Interviewer: The target is a Fis family transcriptional regulator from Paraburkholderia.

Target sequence: MLRKKFSPPTPLPHRSARLRAIDQSPLPKEELLRLALRYHFALRWLDSDDGQLEHFVLLAQHFMIARSLCRLGCQQIPETTLADADAAISAWTNKGIQTGVFRVDRAAFDAIQAFLLAHDEQLRTASRAAVSVALADLAEMRQKAVENNAQPHSPLPAKMPEISAAGRS

Starting nanobody, numbered sequentially along the chain: QVKLQESGGGLVQPGESLTLSCAVSVRLDGILNVGWYRQAPGKQREMVASIGFFGGTDYLDSVKGRFTVSRDNTKNTVKLQMNSLKPEDTAIYYCNAVVVGDYSIYNYWGQGTQVTVSS

Computed backbone of the complex, before any changes:
């Protein structure tokens, strides 16, 4: 469960030179550790009988952050690592939504872990400015999801009611 | 709002090909997964192919080697190339988009396009 961790900062009408100096520094080590523990443990839960939808949600959010950071020129993650983890998360999330069982197999675990290890380094070397942009990108995508939560345009919204309830807190 | 519009369905003979297209109303790079599902009369809906955020793909075993999913982020479209079609592929094909929210994952569905493979 993500509690306001990815909330965008208070909007700034302009980037001041004072704020740009702060924006170039990396995240504090303690914050990096807290982030890493959450997404690494989410993967471990999915390697057990106790996995839940929220664990896939957190992993998917970090994939979106990682893509933004790559696009911003931050530390790149190898293309094969990204593709393998993408396939693993996508396939097993869809299976979980269909079945109500949220797990990964050994191959998916290994692929996702390789991504998360690369993402650890990506976050360690990224500036606060880059992370802020990545979080804003994620927030925009999340807002679009919420806007259509009960839309009559989705022909099969009732197919997944149990899954959406598990992630709300 | 996320809206999906399928096109490209039709009536074909066994062995022929079709290309399905799904137009998505939002940027694809904001969507976790876009997939193609199919439902034949009296059967449960099944995943046929999907393509993820970084381009990773997954396929139903019975279509591997015959079907190819691809995405074009500049046109906001996802395509399903269906080769060597068989009568068993006859179904309504639906496009699906999976979007990550704050605490859940949301599915959006198109209206579907009919594919009929007659013998």
């Amino acid at each position: 469960m993500l509690r306001k961790k990815f909330s965008p900062p208070t909007p700034l009408p302009h980037r001041s030179a004072r704020l740009r100096a702060i924006d170039q520094s990396p995240l504090p080590k303690e914050e990096l550790l807290r982030l890493a523990l959450r997404y690494h443990f989410a993967l471990r839960w999915l390697d057990s009988d106790d996995g839940q939808l929220e664990h896939f949600v957190l992993l998917a959010q970090h994939f979106m952050i990682a893509r933004s950071l790559c696009r911003l020129g931050c530390q790149q993650i190898p293309e094969t690592t990204l593709a393998d983890a993408d396939a693993a998360i996508s396939a097993w999330t869809n299976k979980g939504i269909q079945t109500g069982v949220f797990r990964v197999d050994r191959a998916a675990f290994d692929a996702i872990q390789a991504f998360l290890l690369a993402h650890d380094e990506q976050l360690r070397t990224a500036s606060r400015a880059a992370v802020s942009v990545a979080l804003a990108d994620l927030a925009e995508m999340r807002q679009k999801a919420v806007e259509n939560n009960a839309q009559p345009h989705s022909p099969l919204p009732a197919k997944m009611p149990e899954i959406s309830a598990a992630g709300r807190s | 709002q996320v809206k999906l519009q399928e096109s490209g369905g039709g009536l074909v003979q066994p062995g022929e090909s079709l290309t399905l297209s799904c137009a998505v109303s939002v940027r694809l790079d904001g969507i976790l997964n876009v997939g193609w599902y199919r439902q034949a009369p009296g059967k449960q809906r099944e995943m046929v192919a999907s393509i993820g955020f970084f381009g990773g793909t997954d396929y139903l075993d019975s279509v591997k080697g015959r079907f190819t999913v691809s995405r074009d982020n500049t046109k906001n479209t996802v395509k399903l190339q269906m080769n060597s079609l068989k009568p068993e592929d006859t179904a309504i094909y639906y496009c699906n988009a999976v979007v990550v929210g704050d605490y859940s994952i949301y599915n959006y569905w198109g209206q579907g396009t009919q594919v009929t493979v007659s013998s």

Designer: All structures and binding effects here are computed from modelled interfaces, not measured.

Interviewer: Would F54S with V98I tighten or loosen the nanobody's grip?

Designer: Loosen it, the prediction says. Binder F54, in CDR2, lies against target F63, R67, L82 and D86, while V98 in CDR3 only grazes target N94. The mutant cannot be placed reliably, so its contacts are unknown. Losing the aromatic ring is a plausible cause, though neither mutation is isolated. The starting design remains the incumbent.

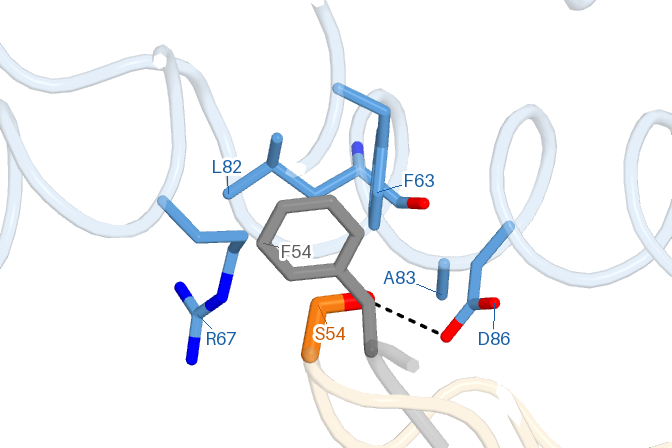
F54S near target F63, R67, L82 and D86, with the old side chain gray, the new one orange and target residues blue. Only one of the repeated predictions is pictured each time, with dashes for its possible hydrogen bonds; a bond that most other predictions lack is treated as absent in the text.

Interviewer: If the incumbent acquires F53V, which way does binding move?

Designer: Upward, most likely, and by a lot. Valine at this CDR2 position keeps phenylalanine's contacts with target F63, M64 and R67, and its backbone hydrogen bond to D86. The pose shifts, bringing binder L32 against target M64 and I89, and binder V26 against target M141. I infer that the smaller side chain lets CDR1 settle closer. This becomes the incumbent.

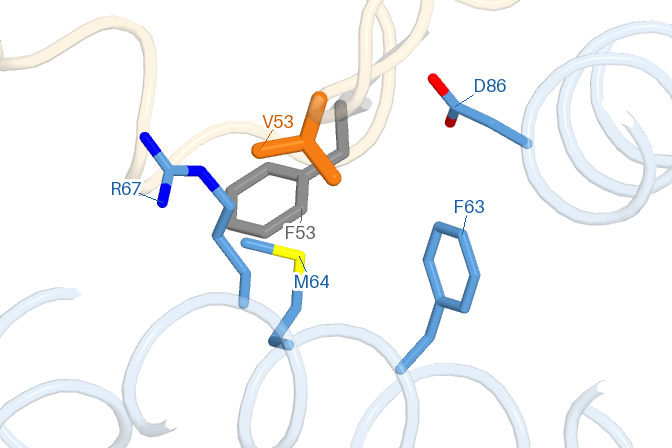
F53V with target F63, M64, R67 and D86.

Interviewer: Would you expect L32K with V98T to destabilise the complex?

Designer: Yes, it is likely destabilised severely. Binder L32 in CDR1 occupies a nonpolar patch of target A60, M64 and I89. Lysine gains a salt bridge to target D86 and a hydrogen bond to S90, but leaves A60 and I89 as the pose moves. Binder residue 98 also loses target T93. The polar bonds apparently cannot repay the lost packing, so neither mutation is kept.

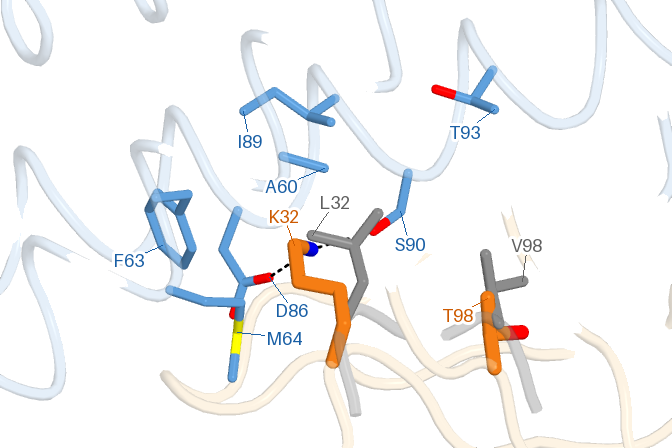
L32K and V98T with target A60, M64, D86, I89, S90 and T93.

Interviewer: I'm thinking about G56T with N107Q. Worth it?

Designer: Probably, yes; a gain in binding is predicted. Binder G56 in CDR2 offers only a backbone hydrogen bond to target D86. Threonine keeps that, adds hydrogen bonds to D86 and the A83 backbone, and rests against D86 and A87. In CDR3, the longer glutamine retains target I97 and reaches S154. Either could contribute, and both join the incumbent.

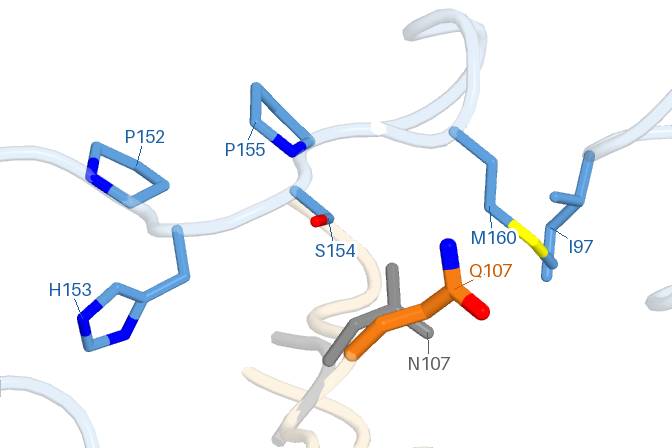
N107Q with target I97, S154 and nearby residues.

Interviewer: What is the expected outcome of G52A with I105S, relative to the incumbent?

Designer: Binding is likely much impaired. Alanine at CDR2 position 52, like glycine, only brushes target D86 and S90. In CDR3, I105 touches target F56, whereas serine finds no lasting partner. The pose shifts, and binder V26 leaves target M141. Lost hydrophobic contact or a CDR2 loop that needs glycine could explain it. Both are dropped.

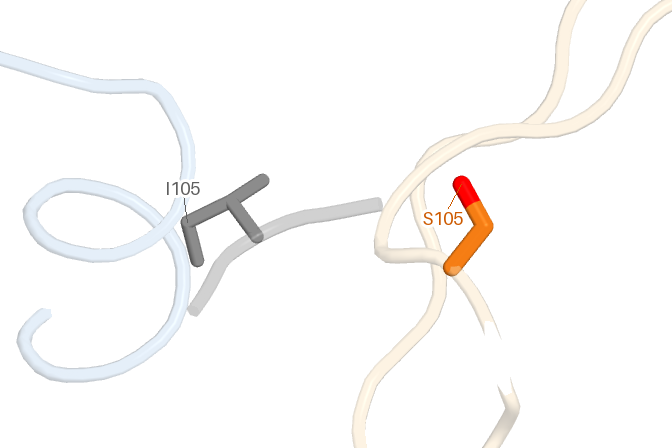
I105S, with the old binder laid onto the new pose and no target residue close enough to draw.

Interviewer: Would R27W with Y106M tighten or loosen the grip?

Designer: Neither, likely. Binder R27 in CDR1 touches target D137 and forms a salt bridge with E140; tryptophan instead lies along E140, M141 and K144. CDR3 residue 106 swaps target P152 for A145. Gains and losses may cancel, and the incumbent stays.

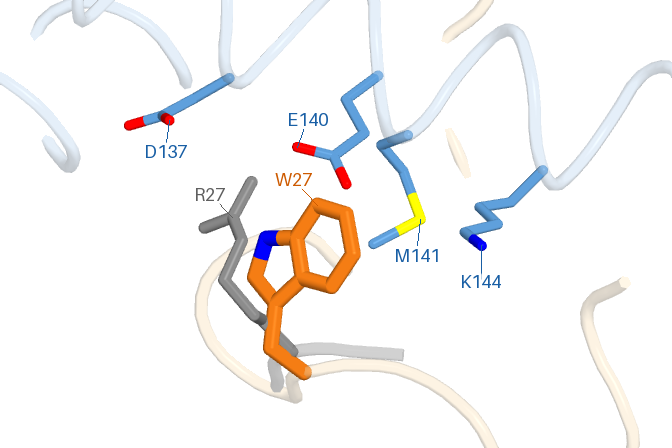
R27W with target D137, E140, M141 and K144.

Interviewer: Suppose the incumbent acquires G30Y and T56F. Where does binding go?

Designer: Downward, most likely. Tyrosine in CDR1 reaches target D137, E140 and M141, which glycine hardly engages, and hydrogen-bonds to E140. But the pose shifts and binder R27 loses its salt bridge there. Phenylalanine at binder 56 still touches target D86 and A87, yet lacks the hydroxyl, and threonine's added hydrogen bonds disappear. Neither is kept.

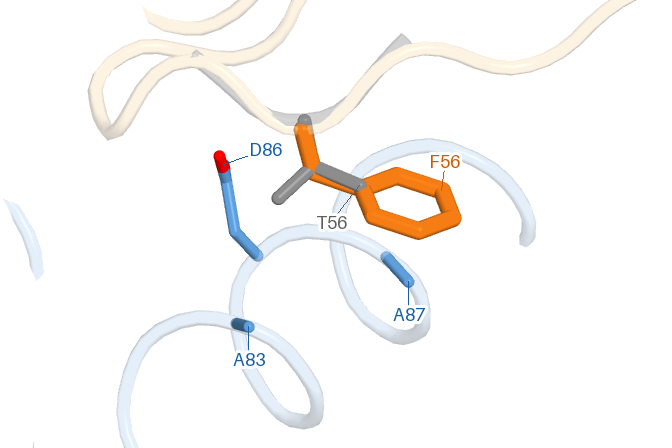
T56F with target A83, D86 and A87.

Interviewer: Do you expect I105F with Y106N to destabilise the complex?

Designer: No, stability likely stays the same. Binder I105 touches target F56, while phenylalanine spreads across L53, F56, V57, A60, T93 and I97. Binder residue 106 trades target P152 for A145, and binder L32 gains target A60 and T93 but loses M64. The contacts don't explain why broader packing brings no benefit. The incumbent holds.

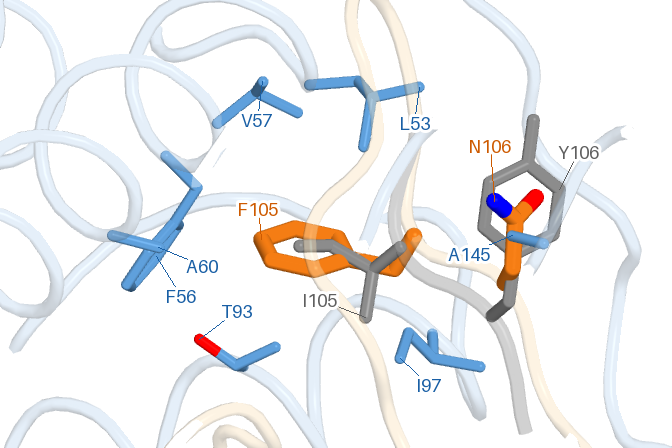
I105F and Y106N with target L53, F56, V57, A60, T93, I97 and A145.

Interviewer: Is V26Y with T56F worth having?

Designer: Probably not; binding is predicted to fall. Binder V26 in CDR1 meets target M141 and K144, but tyrosine keeps only K144, and binder V2 loses target K144 and N148. Phenylalanine at binder 56 again forfeits threonine's added hydrogen bonds. Both mutants carrying T56F decline, which casts suspicion on it without isolating it. We keep the incumbent.

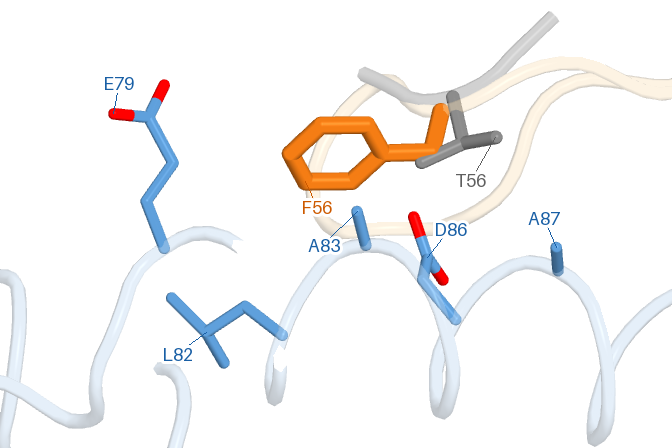
T56F with target E79, L82, A83, D86 and A87.

Interviewer: How should G30D alone compare with the incumbent?

Designer: Likely comparable. Binder G30 skims target M64 and M141. Aspartate makes firmer contact with M141, but the salt bridge from binder R27 to target E140 goes. That looks like an even trade, and it is not adopted.

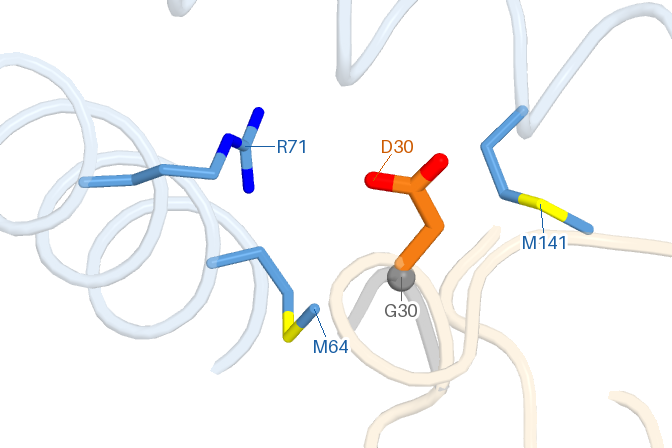
G30D with target M64, R71 and M141.

Interviewer: Would G52Y with V98Y tighten the grip or loosen it?

Designer: Loosen it considerably, by prediction. Tyrosine at binder 52 presses on target A87 and S90, where glycine makes little contact, and tyrosine 98 trades target T93 for N94 and I97. The pose moves, separating binder V2 from target K144 and binder R27 from target E140. The rings may wedge the nanobody out of position. Both are discarded.

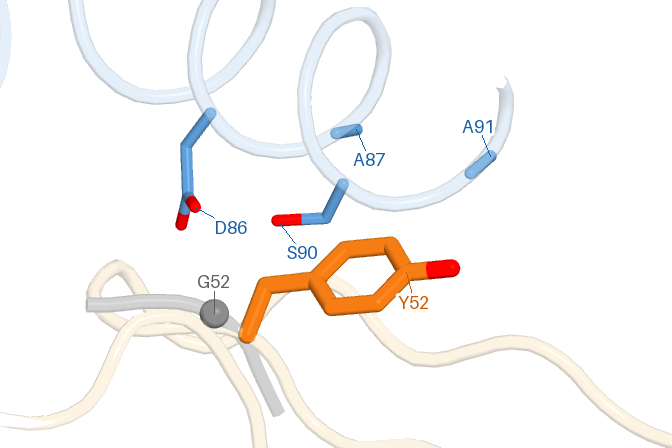
G52Y with target D86, A87, S90 and A91.

Interviewer: If the incumbent takes on G52R and Y108L, which direction does binding move?

Designer: Sharply downward, most likely. Leucine keeps binder Y108's contacts with target A145 and N148. Arginine, replacing glycine, meets target D86 and S90, but the pose shifts, costing binder L32 its contact with target I89 and binder N33 its hydrogen bond to target S90. Every replacement of G52, even alanine, accompanies a large predicted loss. I suspect glycine is needed, though each came with another mutation. The incumbent stands.

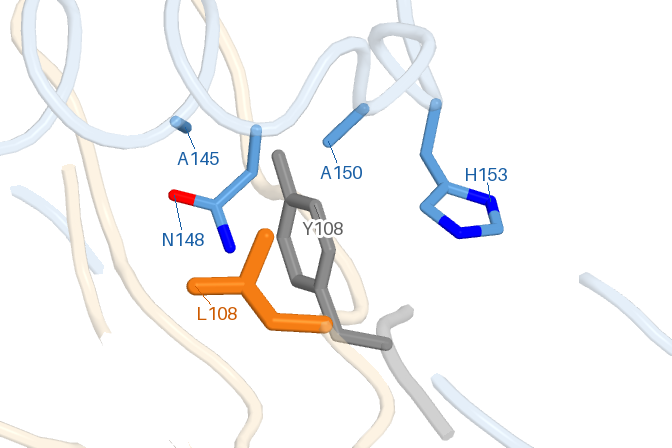
Y108L with target A145, N148, A150 and H153.

Interviewer: Would you expect N33R to destabilise the complex?

Designer: No, its stability is likely unchanged. Binder N33 in CDR1 hydrogen-bonds to target S90. Arginine does too, and leans against it, but its charge finds no salt bridge. It seems to do much the same job, so we keep asparagine.

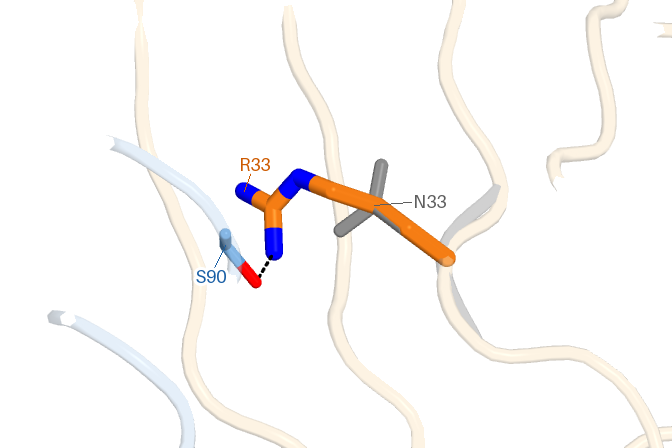
N33R with target S90.

Interviewer: What about N33V with I105L? Worth it?

Designer: Probably, yes; stronger binding is predicted. Valine gives up the hydrogen bond to target S90 and nestles against S90 and T93. Leucine extends binder 105's reach from target F56 to L53, V57 and F102, a hydrophobic cluster that suits it. Binder L32 also gains target A60 and T93. Closer nonpolar fit is the probable reason, though the credit cannot be divided. This is the new incumbent.

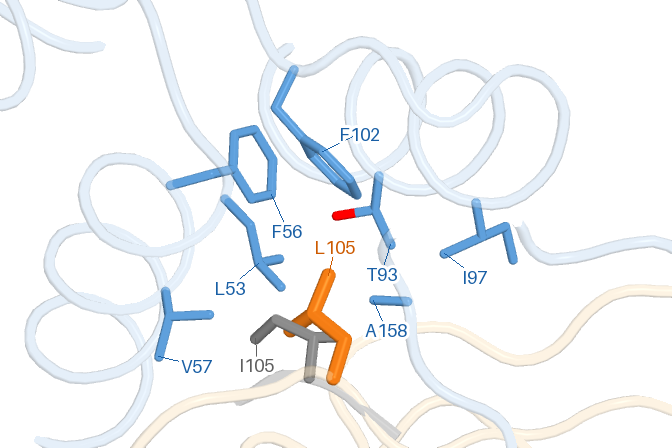
I105L with target L53, F56, V57, T93, I97 and F102.

Interviewer: Give me the expected outcome of G30D with D102E against that incumbent.

Designer: Likely comparable. Aspartate at binder 30 goes beyond glycine's light touch, contacting target M141 and forming a salt bridge with R71. In CDR3, glutamate preserves D102's salt bridge to target R142 and backbone hydrogen bond to Q61. The extra ion pair brings no evident benefit, perhaps because water competes for it. Neither is carried forward.

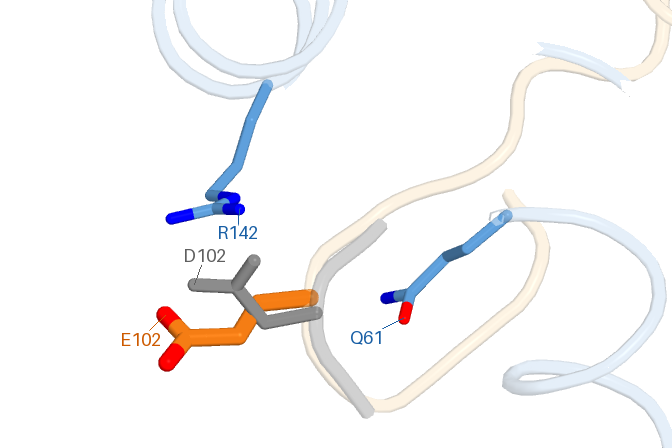
D102E with target Q61 and R142.

Interviewer: Would Y106R tighten or loosen the grip?

Designer: Neither, likely. Binder Y106 now only grazes target A145 and L156, and arginine just brushes A145. With methionine and asparagine also appearing in neutral mutants, this position seems to contribute little. Tyrosine stays.

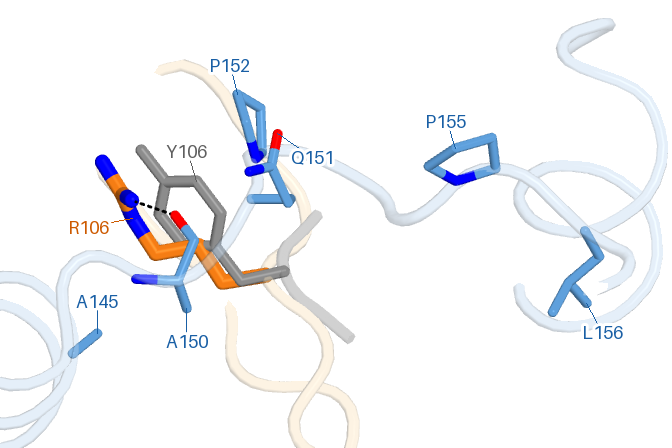
Y106R with target A145, P152, L156 and nearby residues.

Interviewer: And if the incumbent acquires I31V, where does binding go?

Designer: Probably nowhere. Both side chains at this CDR1 position make only glancing contact with target M64 and M141, so trimming a carbon presumably costs little. The incumbent is unchanged.

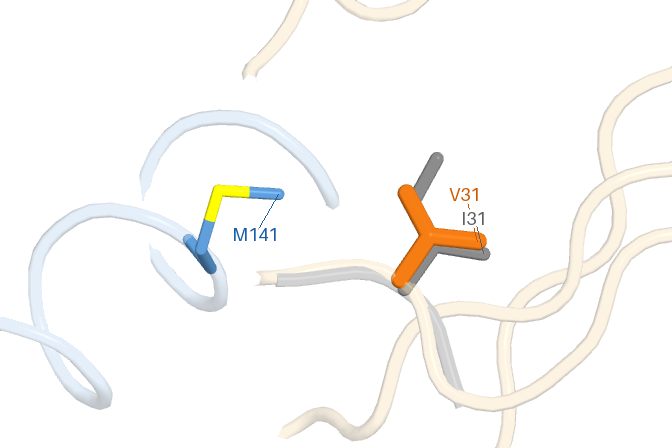
I31V with target M141.

Interviewer: Which design is best overall?

Designer: The one carrying N33V, F53V, G56T, I105L and N107Q. It is predicted to bind far better than the start, with a confidently modelled interface.

Its sequence: QVKLQESGGGLVQPGESLTLSCAVSVRLDGILVVGWYRQAPGKQREMVASIGVFGTTDYLDSVKGRFTVSRDNTKNTVKLQMNSLKPEDTAIYYCNAVVVGDYSLYQYWGQGTQVTVSS

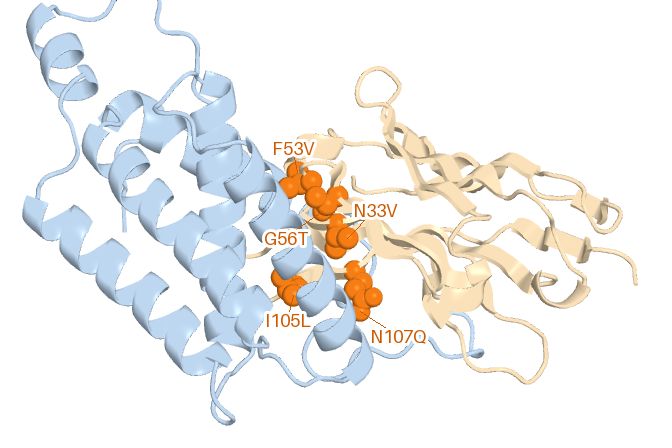
The whole final complex, target pale blue and binder pale orange, with side chains that differ from the start as orange spheres.

Interviewer: What does this target want from a binder?

Designer: The predictions favor nonpolar side chains fitted against its helices. Binder L32 covers target A60, M64, I89 and T93, with V33 alongside, and binder L105 meets target L53, F56, V57 and F102. In CDR2, they favor a compact valine at 53, the only gain traced to a single mutation, and retaining F54 against target F63 and L82.

The polar anchor is target D86, which hydrogen-bonds to the backbone of binder residues 53 to 56 and suits a threonine at 56. An acidic residue at binder 102 pairs with target R142, and binder Q107 rests on target I97. Binder positions 31 and 106 appear tolerant.

The predictions argue against replacing binder G52, putting polar residues at 32, 54 or 105, or placing phenylalanine at 56, although all that evidence comes from paired mutations. Added contacts alone are not enough, since several mutants gain them while shifting the pose and are predicted to bind more weakly.